# Side-chain swaps in a minibinder against the TruD TRUD domain

The target is the TRUD domain of tRNA pseudouridine synthase D (TruD) from Haemophilus influenzae.

Target sequence: GFPNYFTEQRFGREGHNLTQALRWAQGEIKVKDRKKRSFYLSAARSEIFNLVVAARIAKGATNQVLPNDIVQLAGSHSWFKADEKEDLNALQVRLENQDILLTAPLIGEDILAASDIENEIVNQHSVFDPLMKQERMKAARRPLLMKAKGFSWAFEL

Starting binder sequence: MRVFIVKVDFGSDVSDKEIRETLEWLMYIFKRYVAMQLGVPLDDITTSSEPDPDEPGVYIIYIRVYD

Nothing here is measured in a laboratory: structures and outcomes alike are computed predictions.

## Design 1: D9R

Of the starting incumbent and its D9R variant, the incumbent is by far the better predicted binder, and it stays. Binder D9, in the first strand, forms backbone hydrogen bonds with target K149 and G150. R9 pairs with target S152 instead, and binder K7 moves from target S152 to A154. The strand thus slips by two residues, and binder V8 and F10 leave target F151 and A148, which may explain the loss.

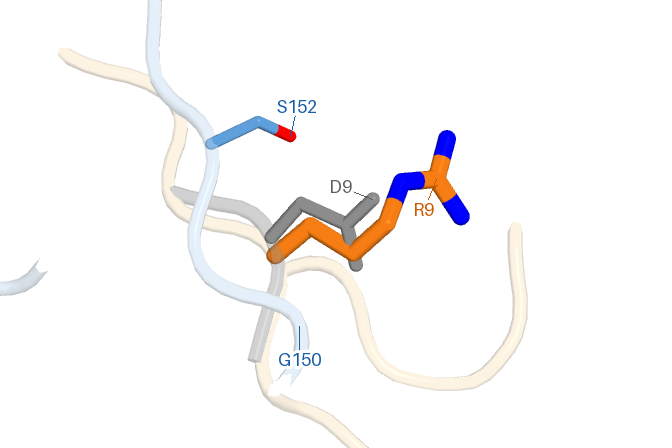
D9R near target G150 and S152, with the old binder laid onto the new pose (old side chain gray, new one orange, target residues blue). Here and below, any dashes link polar atoms that lie close in one sampled model; the description keeps to bonds found in a majority of the models.

## Design 2: D9Q

With D9Q in place, the binder is predicted to bind far more loosely, so the incumbent remains. Q9 trades target K149 and G150 for hydrogen bonds to S152, while binder F10 and W25 lose target A148 and F6. Neutral glutamine produces the same slip as arginine, so added positive charge is unlikely to be the sole cause.

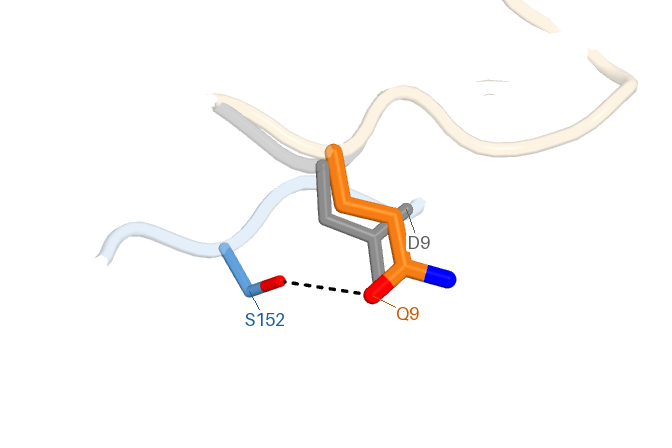
D9Q beside target S152, with the old binder laid onto the new pose.

## Design 3: Q37L

Q37L does essentially nothing to predicted binding and is not kept. Binder Q37, in the first helix, rests against target L157, whereas leucine finds no lasting partner. That contact seems dispensable, although new ones from binder R2 and V3 to target F155 and E156 may compensate.

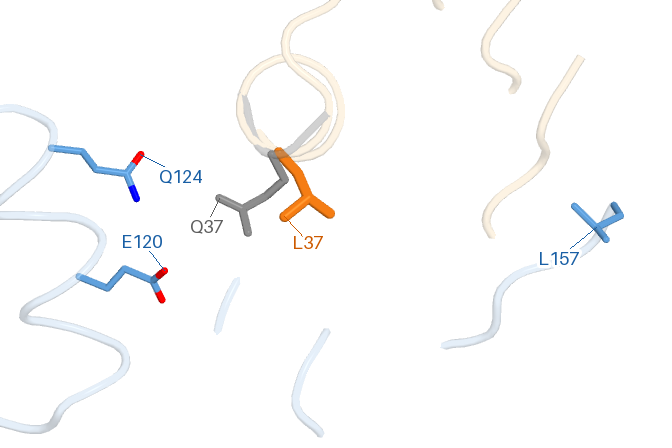
Q37L with target E120, Q124 and L157.

## Design 4: Y33M

Y33M yields a binder expected to grip far less firmly than the incumbent, and is rejected. Binder Y33 projects from the helix onto target L51, A54, A55, A58 and L157. A broad, rigid ring plausibly covers this nonpolar patch better than flexible methionine, but the variant cannot be placed reliably, so its contacts are unknown.

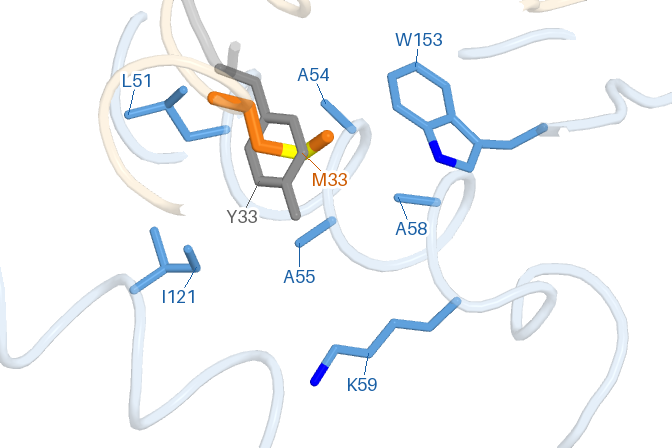
Y33M with target L51, A54, A55, A58, K59, I121 and W153.

## Design 5: W25I

The binder bearing W25I is modelled to engage about as tightly as the incumbent, which is retained. Binder W25, in the helix, lies against target F6, N50, V53 and M146 and hydrogen-bonds to N50. Isoleucine cannot make that bond and meets target P3, Y5, F6 and F11. New nonpolar contacts, including binder F10 and V14 against target F2, may offset the missing ring.

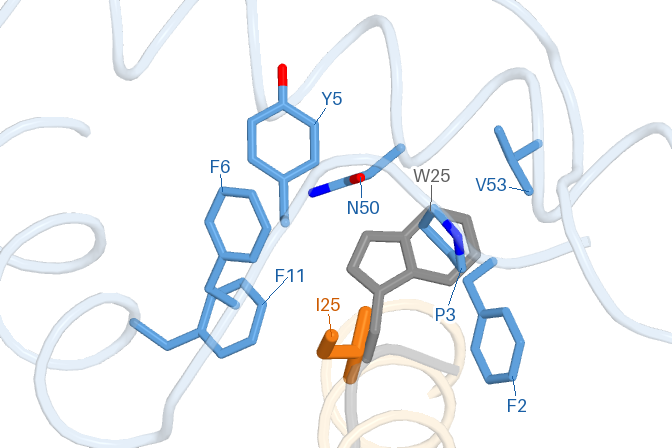
W25I with target F2, P3, Y5, F6, F11, N50 and V53.

## Design 6: K7Y

Between the incumbent and the K7Y variant, neither is the better predicted binder, so K7 stays. Binder K7 pairs with the backbone of target S152 and touches W153. In a shifted pose, Y7 pairs with target A154 and lies against A154 and E156. A strand slip is therefore not always costly, perhaps because here the tyrosine supplies replacement packing.

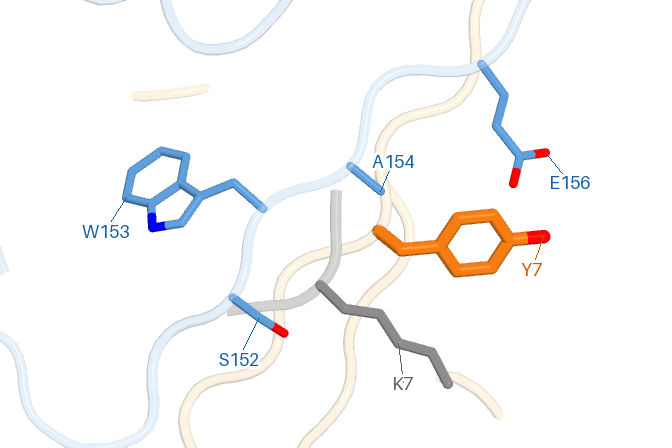
K7Y with target S152, W153, A154 and E156.

## Design 7: V14Q/W25F/Q37Y

Once V14Q/W25F/Q37Y is introduced, modelled binding is far looser, and all three swaps are dropped. Binder loop residue V14 only grazes target K147, whereas Q14 hydrogen-bonds to its backbone. Binder F25 touches target Y5, F6 and N50 but lacks tryptophan's hydrogen bond and its contacts with target V53 and M146. Binder Y37 gives up target L157. The loss cannot be assigned to any one swap.

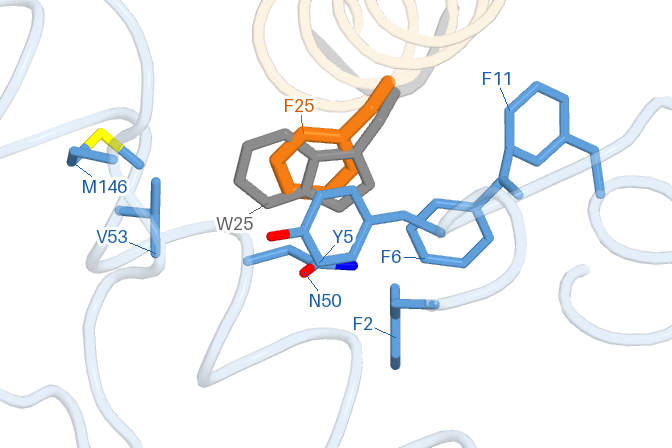
W25F with target F2, Y5, F6, F11, N50, V53 and M146.

## Design 8: D9A

D9A improves predicted binding, and this design becomes the incumbent. Binder A9 keeps the backbone bonds to target K149 and G150 and also packs against G150. Further along the strand, binder R2 gains target F155, and binder V3 and I5 gain target E156, although binder W25 loses target F6. A methyl group may fit snugly against glycine, which has no side chain, while leaving the pairing intact.

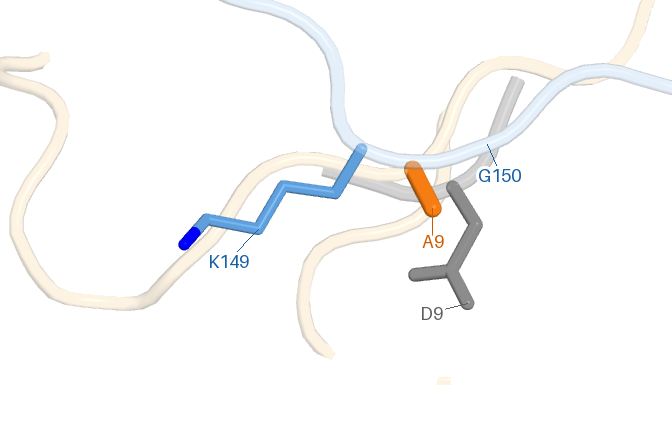
D9A with target K149 and G150.

## Design 9: V3Y

V3Y gives a weaker predicted grip than the D9A incumbent and is discarded. Binder V3 makes a backbone hydrogen bond to target E156, whereas Y3 leans on target L157. Binder F4 also exchanges target W153 and F155 for A154. The lost pairing and aromatic packing probably outweigh a new salt bridge between binder R2 and target E156.

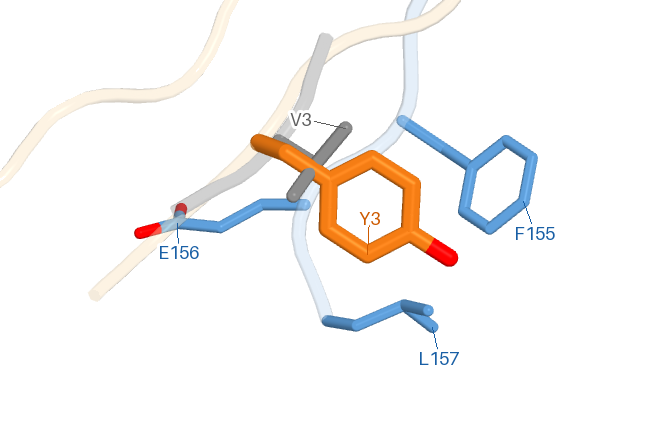
V3Y with target F155, E156 and L157.

## Design 10: E24T

The binder bearing E24T is predicted to engage far less tightly than the incumbent, which stands. Both side chains touch target T7 from the helix, so the local contact does not explain the result. The pose shifts, however: binder K7 pairs with target A154, and binder F4 loses target W153. Threonine's branched side chain suits helices less well than glutamate's, which could contribute.

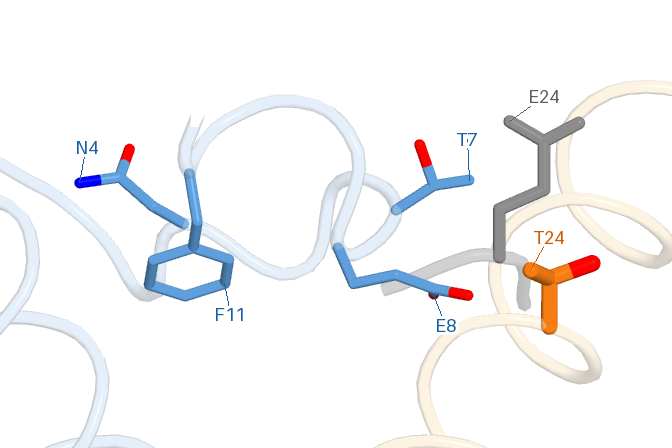
E24T with target N4, T7, E8 and F11.

## Design 11: A9Q/F30L/S48T

Of the incumbent and the A9Q/F30L/S48T variant, the variant is the slightly better predicted binder, and all three swaps carry forward. Binder Q9 loses alanine's packing on target G150 but keeps the backbone bonds to K149 and G150. In the helix, binder L30 retains target A54 and I57 while losing W153. Binder position 48, in the second strand, has no persistent target contact either way. No single swap can be credited. Glutamine now holds the pairing it loses in design 2, so its effect appears to depend on the surrounding sequence.

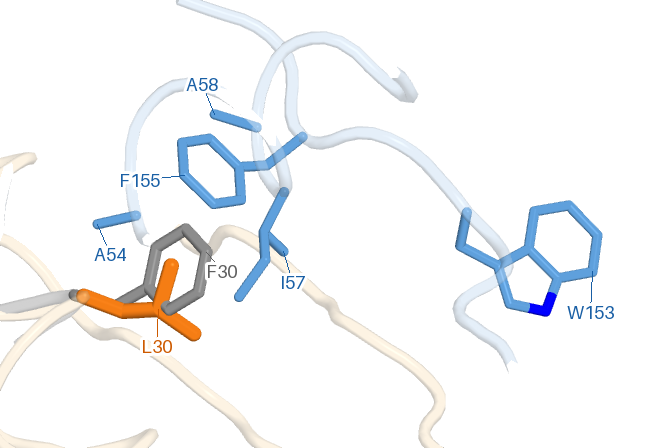
F30L with target A54, I57, A58, W153 and F155.

## Design 12: Q37L

With Q37L made in the new incumbent, the binder is expected to bind as before, and Q37 stays. Leucine again gives up target L157, while binder R2, I5 and E24 gain contacts with target F155, E156 and T7, respectively. The repeat suggests that this glutamine contributes little.

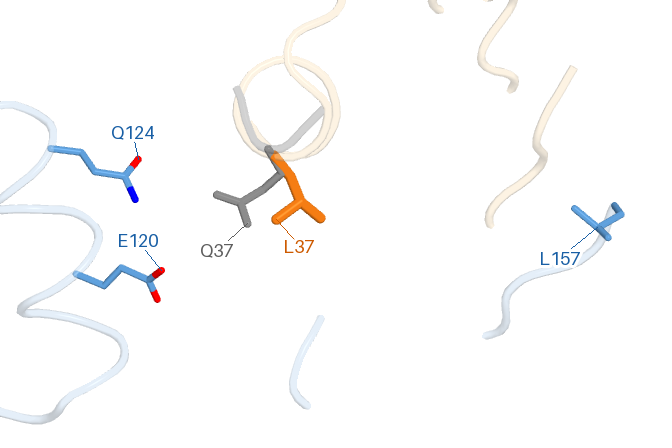
Q37L with target E120, Q124 and L157.

## Design 13: W25Y

W25Y slightly improves computed binding and enters the incumbent. Binder W25 here touches target F11, N50 and V53, whereas Y25 touches target P3 and N50, and both hydrogen-bond to N50. Binder L30 also gains target W153. The smaller ring may let the helix settle while preserving the polar contact, although design 5 suggests that this bond is replaceable.

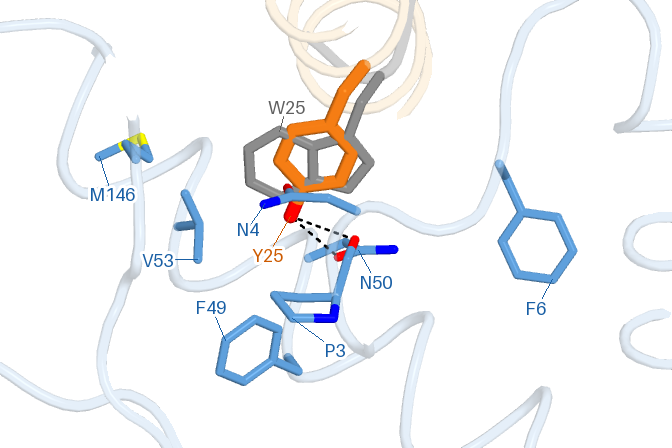
W25Y with target P3, N4, F6, F49, N50, V53 and M146.

## Design 14: T48S

T48S yields a binder predicted to grip about as firmly as the incumbent, which keeps T48. Neither side chain stays in touch with the target. Elsewhere, binder E21 and E24 gain target F6, and binder M36 moves from target L51 to Q124. This reversion suggests that the slight gain in design 11 owes more to A9Q, F30L or both.

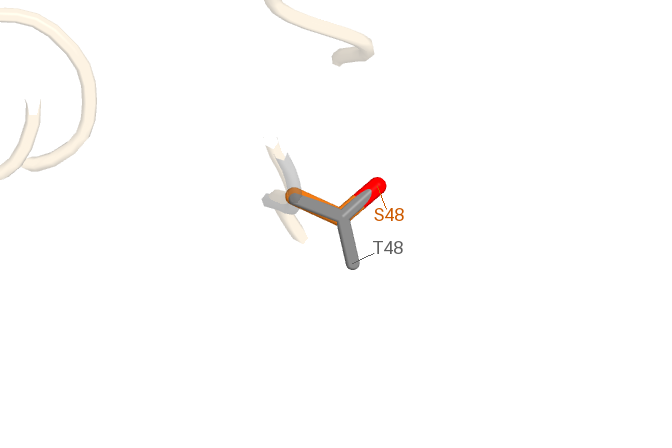
T48S, with no target residue close enough to be drawn.

## The final design and what the target favors

The best design is design 13, which carries D9Q/W25Y/F30L/S48T relative to the start. It is predicted to bind far better than the starting binder, with a confidently modelled interface.

Final binder sequence: MRVFIVKVQFGSDVSDKEIRETLEYLMYILKRYVAMQLGVPLDDITTTSEPDPDEPGVYIIYIRVYD

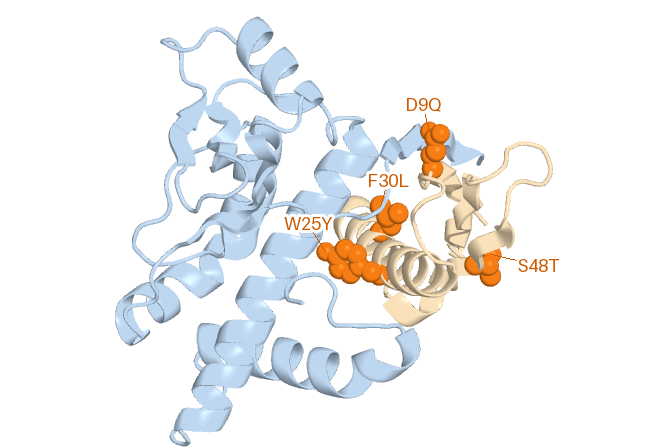
The final complex, with the target pale blue, the binder pale orange and side chains that differ from the start as orange spheres.

The predictions favor a binder strand whose backbone pairs with the target: position 5 with target A154, 7 with S152, and 9 with K149 and G150. Nonpolar binder F4, V6, V8 and F10 cover target F155, W153, F151 and A148. Position 9 accepts alanine, but glutamine fares well only alongside other swaps.

Along the binder helix, the predictions favor nonpolar side chains at 26, 29 and 30 against target F151, V53, A54, I57 and W153, and tyrosine at 33 over target A54, A55 and A58. Tyrosine at 25, hydrogen-bonded to target N50, has a slight edge over tryptophan. Binder E18 and R32 form salt bridges with target K147 and E47, though their importance is untested. Leucine at binder 37 and serine at 48 make little difference.

The predictions argue against methionine at binder 33, threonine at 24, tyrosine at 3, arginine or a lone glutamine swap at 9, and the V14Q/W25F/Q37Y combination. Swaps that slide the strand along the target are at best neutral here and usually weaken predicted binding greatly.